Engineer: The target is HypA, a hydrogenase maturation factor from Methanopyrus, and the sequence may cover one domain of it. HypA proteins help deliver nickel to hydrogenases. The binder is a nanobody of 114 residues, and both chains are numbered sequentially, so the positions do not follow an antibody scheme.

Target sequence: MHELSVAQSVLETVLDVARKRGAERVLSVRLRIGEFTLLNPEQLRFCLEVLAEGTPVEGAKFEIEIERGYFKCAECGHRWRPEDESLKDPSLHTAFDLSELTELLDLKCPKCGSRAVKLDGGDACSIESVRLEVPGEQHAQG

Starting nanobody: QVQLVESGGGLVQAEGSLRLSCLVSGDIFNVFVLGWYRQAPGKQREFVARILDDGSIKYADSVRGRFTISKDNSKKTLYLQMGSLQPEDTAVYYCRLRPPSDYWGQGTQVTVSS

Co-folded model of the target and the binder:
Amino acid sequence: MHELSVAQSVLETVLDVARKRGAERVLSVRLRIGEFTLLNPEQLRFCLEVLAEGTPVEGAKFEIEIERGYFKCAECGHRWRPEDESLKDPSLHTAFDLSELTELLDLKCPKCGSRAVKLDGGDACSIESVRLEVPGEQHAQG
Amino acid sequence: QVQLVESGGGLVQAEGSLRLSCLVSGDIFNVFVLGWYRQAPGKQREFVARILDDGSIKYADSVRGRFTISKDNSKKTLYLQMGSLQPEDTAVYYCRLRPPSDYWGQGTQVTVSS
Repeated sequence: MHELSVAQSVLETVLDVARKRGAERVLSVRLRIGEFTLLNPEQLRFCLEVLAEGTPVEGAKFEIEIERGYFKCAECGHRWRPEDESLKDPSLHTAFDLSELTELLDLKCPKCGSRAVKLDGGDACSIESVRLEVPGEQHAQG
Repeated sequence: QVQLVESGGGLVQAEGSLRLSCLVSGDIFNVFVLGWYRQAPGKQREFVARILDDGSIKYADSVRGRFTISKDNSKKTLYLQMGSLQPEDTAVYYCRLRPPSDYWGQGTQVTVSS
């Protein structure tokens, strides 16, 4: 499952950050998910919540933001947005890479008609921020 | 319709062992995670152990090395082998299955006396 693999990678990174900072708990994680990844945000959140159980990430708030992307013509450089709801078509679930996605959508540049279309942004998954609870200097701070 | 039925709980002396079973009934085609949780009197329910569909296992730190989670797909049964039991392990133990929904068993009482 694509969401599970992404969630595993995210959690490993978050735990590494928490360990290096000496955190007792992770309070929140903000993720930026490219729309062309076709990741389902609610399925991703579910996977993260399951994997976080029994770790310092348990109970953390997962804030997921969808990052927009553009199609770009390799011939003329024209950029345009996907049509509304076009990326929610269930038939796209068979597309596991960029070339499959562009072929399933039958894309042509609206300016020059070229089929040489590529993605410009919106194809990555990243951790934007992690908020930690680090043990206070209780003996120093009072 | 999915039902989870725990069994195997009871009263045991410290350092003893118990084996909990959770029979899963109904039509189940995709099971992502099977797990055990427990709730001691006056405390919040806590994670004990889980198995994912890829076979990976996670234990809570408090039980690692003493408890073993396993499953038998042919019998549709999840197990928790509990060894070196201490009074702090006294709780109601629940099995849990997710997805397609979040299913919980009714729980089985484990009491560890010294």

Where does the nanobody sit?

Analyst: On a mostly greasy patch of helices, with target residues L4, Q8, Q43, F46, C47, V50 and L51, edged by loop residues M1, E53, G54 and T55. In the starting design, binder F32 in CDR1 lies against target M1, L4, F46 and V50, and its neighbor V33 touches V50. In CDR3, binder R96 and R98 both form salt bridges with target E53, while R98 and P99 also touch F46. Framework residues Y37 and F47 sit near E53, with F47 and CDR2's K58 against G54. Every structure and binding effect we discuss is a computed prediction, not a measurement.

Engineer: The starting design is the first incumbent. What does a mutant with F to L at position 32, V to L at position 33 and K to Y at position 58 do?

Analyst: It is predicted to impair binding severely, so the incumbent stays. Binder F32 and V33 cover the greasy helices and K58 touches G54, but the mutant gives no dependable docked model, so its new contacts are unknown. Losing the aromatic ring at 32 may matter, though three swaps together cannot show which one does the harm.

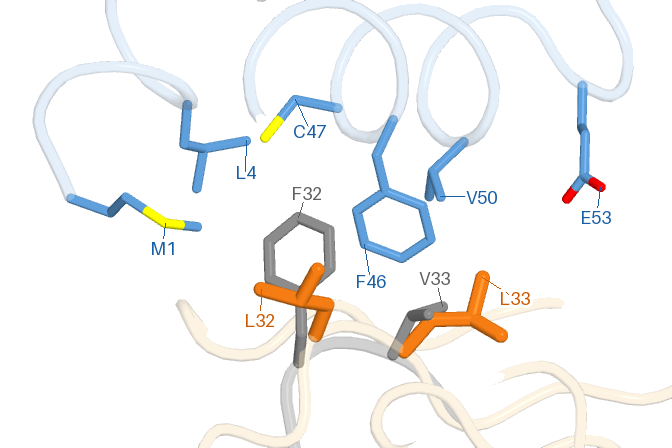
F to L at position 32 and V to L at position 33, laid onto the earlier design's pose, with the old side chains gray, the new ones orange and target residues such as M1, L4, F46 and V50 blue. Throughout, dashed lines are the polar contacts of just the one model drawn; the discussion ignores those that don't recur across predictions.

Engineer: And K to Y at position 58 alone?

Analyst: That single swap is predicted to destabilize the complex badly, and it is not kept. K58 rests against target G54 in the incumbent; with Y58, no reliable placement emerges. The bulkier aromatic ring may fit poorly here, but the lost contact is too small to explain so large a drop.

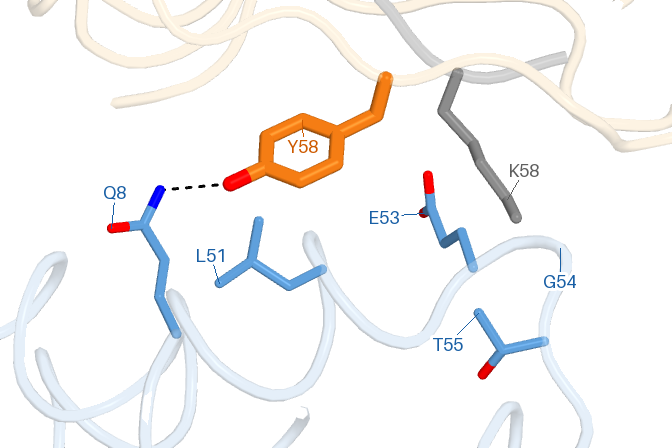
K to Y at position 58, with target residues Q8, L51, E53, G54 and T55.

Engineer: Suppose the same K to Y at position 58 comes with P to V at position 99 and S to G at position 101.

Analyst: Predicted affinity again decreases sharply, and the incumbent holds. Binder P99 touches target F46, whereas S101 has no steady contact with the target. The model is too uncertain to say what V99 or G101 does. Since K to Y at position 58 is harmful alone in this same background, it may account for much of the loss, but the other two swaps remain unjudged.

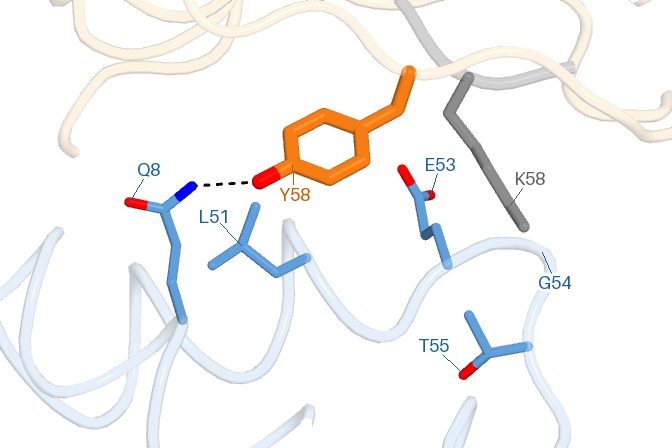
K to Y at position 58 in the triple mutant, with target residues Q8, L51, E53, G54 and T55.

Engineer: Next, V to N at position 33, D to N at position 54 and K to T at position 58.

Analyst: This mutant is predicted to be strongly harmful and is dropped. Binder V33 sits on target V50 and K58 on G54, while D54, in CDR2, has no steady contact. None of the replacements can be placed with confidence. Polar N33 probably suits greasy V50 less well than valine does, but the swaps are not separated.

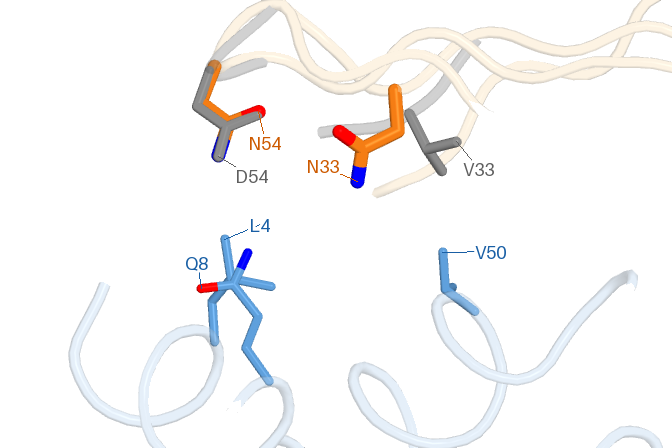
V to N at position 33 and D to N at position 54, laid onto the earlier design's pose, with target residues L4, Q8 and V50.

Engineer: What about F to Y at position 32, V to E at position 33 and L to S at position 52?

Analyst: A large predicted loss of affinity, so the incumbent is unchanged. F32 and V33 supply greasy contacts, and CDR2's L52 just grazes target V50 and L51. No trustworthy interface is modelled for the mutant. A charged E33 facing V50 is a plausible problem, though the swaps at 32 and 52 could contribute.

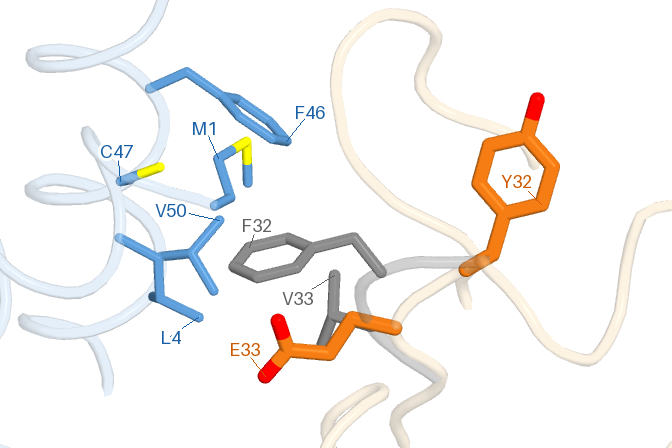
F to Y at position 32 and V to E at position 33, laid onto the earlier design's pose, with target residues M1, L4, F46, C47 and V50.

Engineer: Take V to L at position 33 by itself.

Analyst: It is predicted to impair binding by a wide margin and is not carried forward. Valine touches target V50, and leucine is just as greasy, so polarity is not the issue. Its extra size may be hard to accommodate, but without a dependable model that stays a guess.

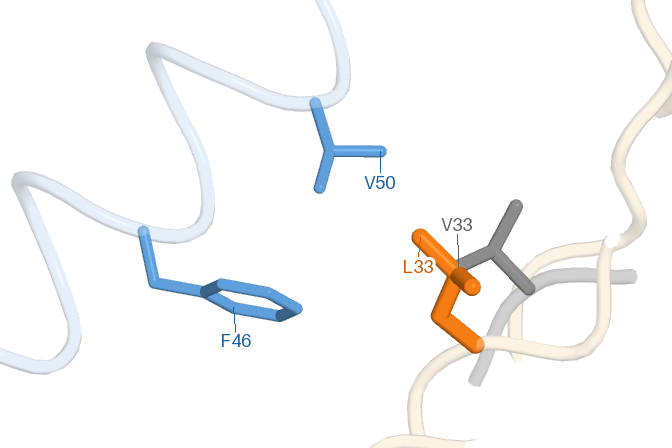
V to L at position 33, with target residues F46 and V50.

Engineer: Now R to K at position 96, which keeps the positive charge.

Analyst: Even so, the complex is predicted to be greatly destabilized, and R96 stays. In the incumbent this CDR3 arginine forms a salt bridge with target E53. With lysine the modelled pose is no longer reliable, so whether K96 still reaches E53 is unknown. Charge alone evidently does not secure the prediction; arginine's larger charged group may suit E53 better.

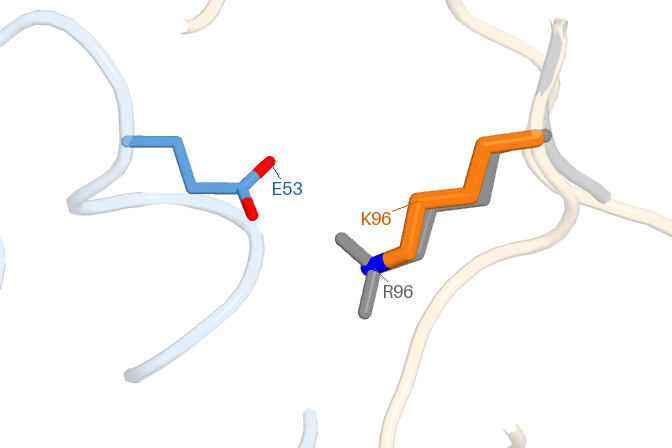
R to K at position 96, laid onto the earlier design's pose, with target residue E53.

Engineer: And R to A at position 98, the other arginine facing E53?

Analyst: Predicted affinity increases, and this mutant becomes the incumbent. A98 gives up the salt bridge with E53 but still touches target F46. The nanobody also shifts: V33 moves onto L4, and the R50 side chain hydrogen-bonds to the backbone of L51 and E53, while F32 loses L4, F46 and V50. A small, uncharged residue may simply suit the space by F46 better, with R96 still there to pair with E53.

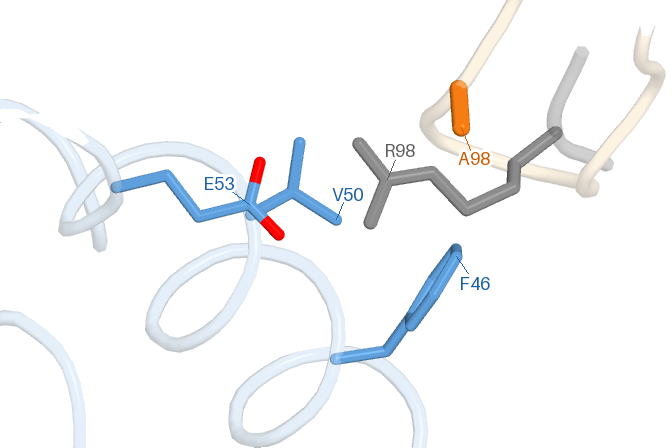
R to A at position 98, with target residues F46, V50 and E53.

Engineer: With A98 in place, what does V to L at position 33 do?

Analyst: It is predicted to be harmful, a clear loss though not a drastic one, so V33 remains. The valine sits on target L4; the leucine turns to V50 instead, and binder P99 loses its own contact with V50. The larger side chain may be crowding P99.

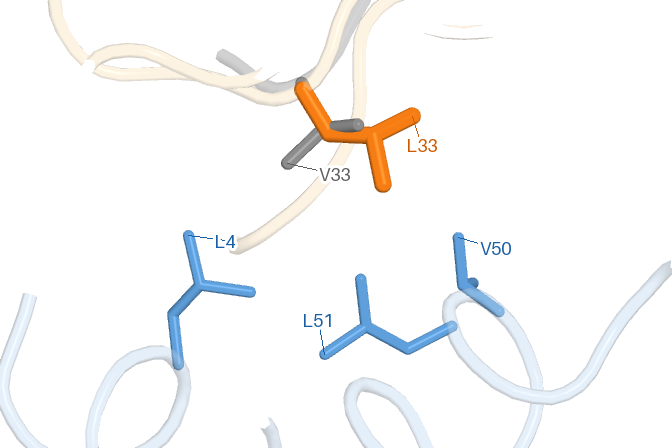
V to L at position 33, with target residues L4, V50 and L51.

Engineer: R to A at position 96, then, in the same background?

Analyst: Binding is predicted to suffer heavily, and the swap is rejected. R96 forms a salt bridge with target E53, and alanine has no charge with which to replace it. That likely explains at least part of the drop, although the mutant's own interface cannot be modelled with confidence.

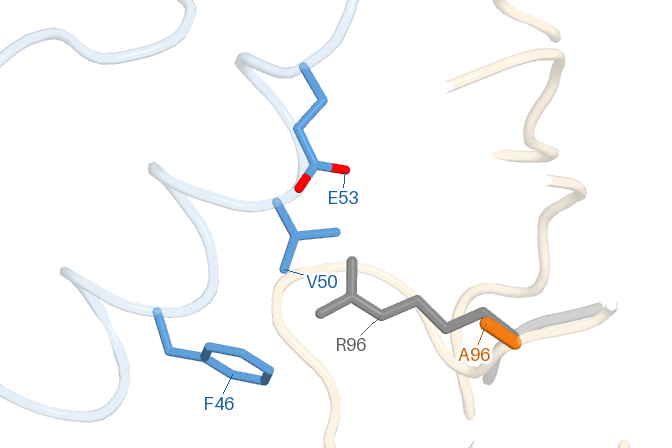
R to A at position 96, laid onto the earlier design's pose, with target residues F46, V50 and E53.

Engineer: How does P to W at position 99 compare?

Analyst: It is predicted to be harmless but no better, so the incumbent keeps P99. Proline touches target M1, F46, C47 and V50. Tryptophan covers E3, L4, Q43, F46 and C47, yet R96 loses its salt bridge with E53, and P100 loses M1 and its backbone hydrogen bond to Q43. The large aromatic surface may be offsetting those losses.

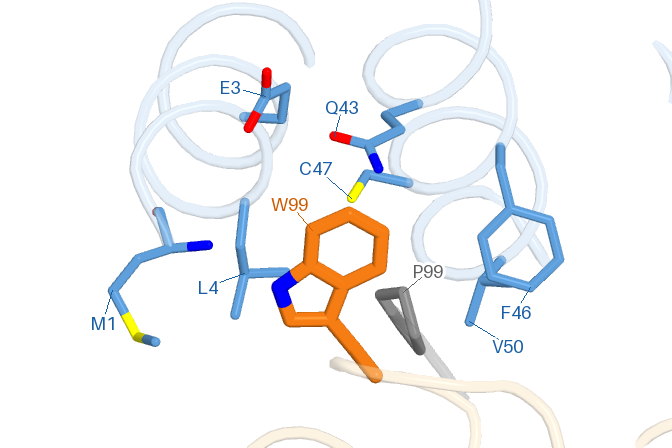
P to W at position 99, with target residues including M1, L4, Q43, F46, C47 and V50.

Engineer: Another triple: L to M at position 34, K to Y at position 58 and P to V at position 99.

Analyst: This one is predicted to improve binding, and all three swaps enter the incumbent. M34, like L34, has no steady target contact. Y58 trades K58's contact with G54 for a marginal one with Q8, and V99 keeps M1, F46 and C47 but not V50. F32 now touches M1 and L4. Greasy V99 suits its neighbors, but the gain cannot be assigned to any one swap. K to Y at position 58 fails alone in the starting design, so its effect may depend on the background.

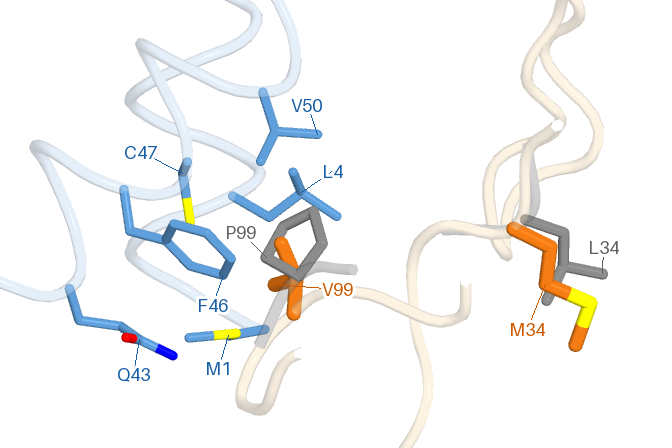
P to V at position 99 and L to M at position 34, with target residues M1, L4, Q43, F46, C47 and V50.

Engineer: In this new incumbent, what follows from F to L at position 32?

Analyst: Essentially no change in predicted affinity, so F32 is retained. Both side chains touch target M1 and L4. A greasy residue seems to be enough here, with no clear need for an aromatic ring.

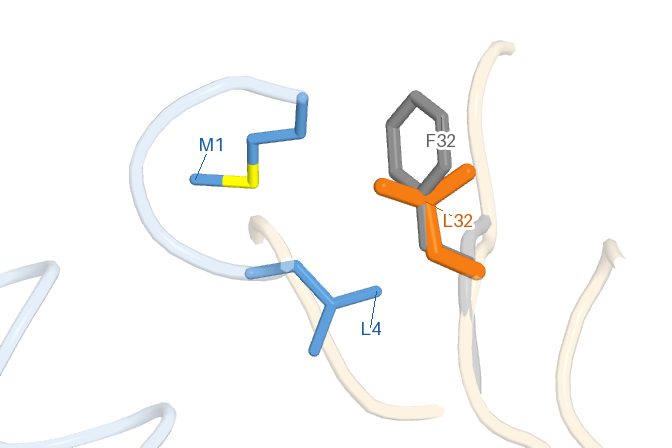
F to L at position 32, with target residues M1 and L4.

Engineer: Add V to L at position 33 and I to T at position 57 to that F to L at position 32.

Analyst: The trio is predicted to be harmless overall, and the incumbent stands. L32 keeps M1 and L4, while L33 leaves L4 for V50 and L51. Neither I57 nor T57 has a steady contact. Y58 gains G54, T55 and a side-chain hydrogen bond to the backbone of G54, but V99 loses F46 and C47. Those gains and losses may roughly cancel.

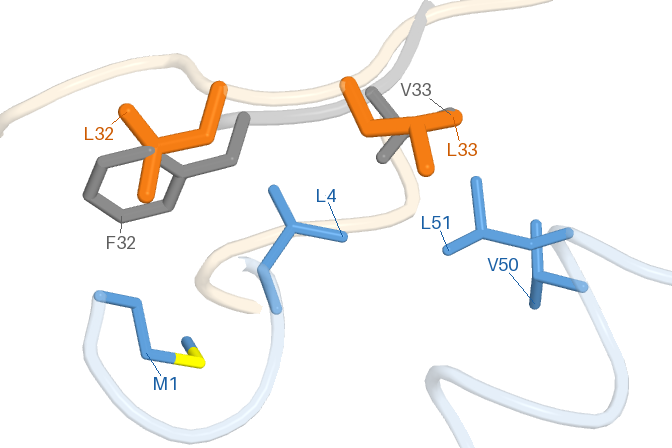
V to L at position 33 and F to L at position 32, with target residues M1, L4, V50 and L51.

Engineer: I to V at position 28?

Analyst: Predicted binding holds level, and I28 stays. Neither side chain has a steady target contact, and both are greasy and similar in size, which fits the flat result.

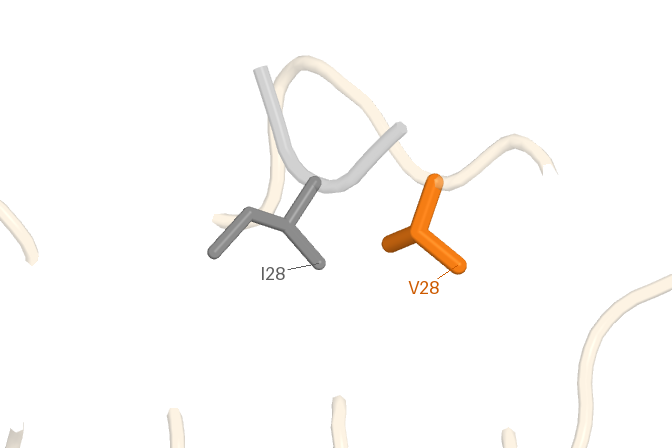
I to V at position 28, where no target residue is close enough to be drawn.

Engineer: Then R to M at position 50, L to Y at position 52 and A to L at position 98.

Analyst: The complex is predicted to be strongly destabilized, and the incumbent is kept. R50's side chain hydrogen-bonds to the backbone of target V50, L51 and E53, L52 touches Q8 and L51, and A98 lightly meets F46. No firm model shows what replaces these contacts. Methionine cannot supply arginine's charged hydrogen bonds, a likely cost, but the other two swaps may hurt as well.

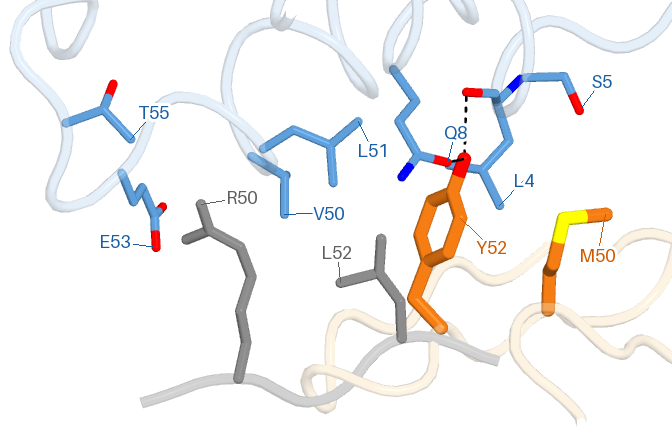
L to Y at position 52 and R to M at position 50, with target residues including Q8, V50, L51 and E53.

Engineer: And Y to W at position 58, R to W at position 96 and V to E at position 99?

Analyst: Predicted affinity falls steeply, leaving the incumbent in place. Y58 has little contact to lose, but R96 holds the salt bridge with target E53, and V99 touches M1, F46 and C47. The mutant has no dependable pose. W96 removes a positive charge opposite E53, a probable source of harm, and a charged E99 would poorly match the greasy patch; their shares cannot be separated.

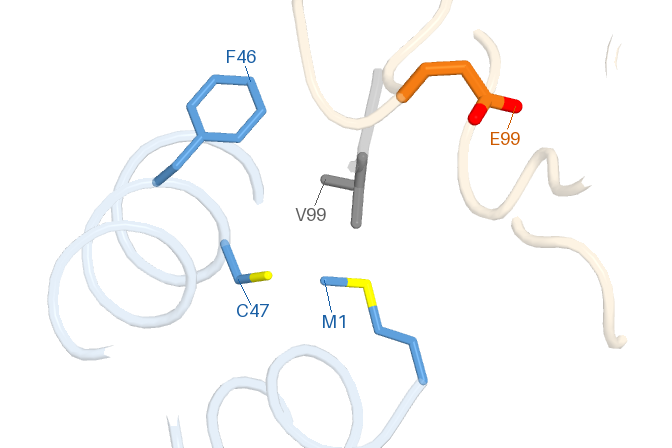
V to E at position 99, laid onto the earlier design's pose, with target residues M1, F46 and C47.

Engineer: Which design stands at the end?

Analyst: The incumbent with M34, Y58, A98 and V99, predicted to bind far better than the starting design.

Final nanobody: QVQLVESGGGLVQAEGSLRLSCLVSGDIFNVFVMGWYRQAPGKQREFVARILDDGSIYYADSVRGRFTISKDNSKKTLYLQMGSLQPEDTAVYYCRLAVPSDYWGQGTQVTVSS

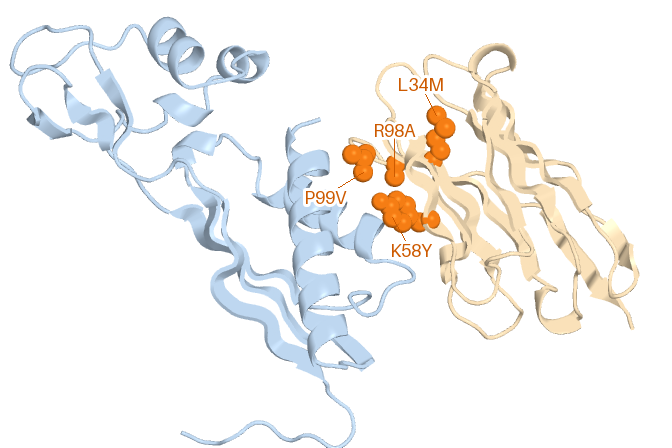
The whole final complex, with the target pale blue, the binder pale orange and the side chains that differ from the start shown as orange spheres.

Engineer: So what does this target want from a binder?

Analyst: The predictions favor greasy side chains over the helices and a well-kept arginine at the edge. At binder position 96, arginine is the safest choice: lysine and alanine each fail alone beside target E53. Still, the mutant with W99 loses that salt bridge without a predicted penalty, so the contact is not the whole story. At 98, small, uncharged alanine beats arginine.

Position 99 faces M1, F46 and C47 and favors greasy residues: proline, valine and tryptophan all appear workable, while glutamate is suspect, though tested only in company. Position 33 favors valine. Leucine hurts alone in two backgrounds, yet is tolerated alongside other swaps in the last one; polar or charged choices look risky but are never isolated. At 32, phenylalanine and leucine serve equally well in the final background.

Position 58 depends on context, since tyrosine fails in the starting design but belongs to the improved trio. R50 and L52 are worth keeping for their contacts around L51, though neither is tested alone. Above all, avoid giving up R96, and be wary of placing charge against the greasy helices.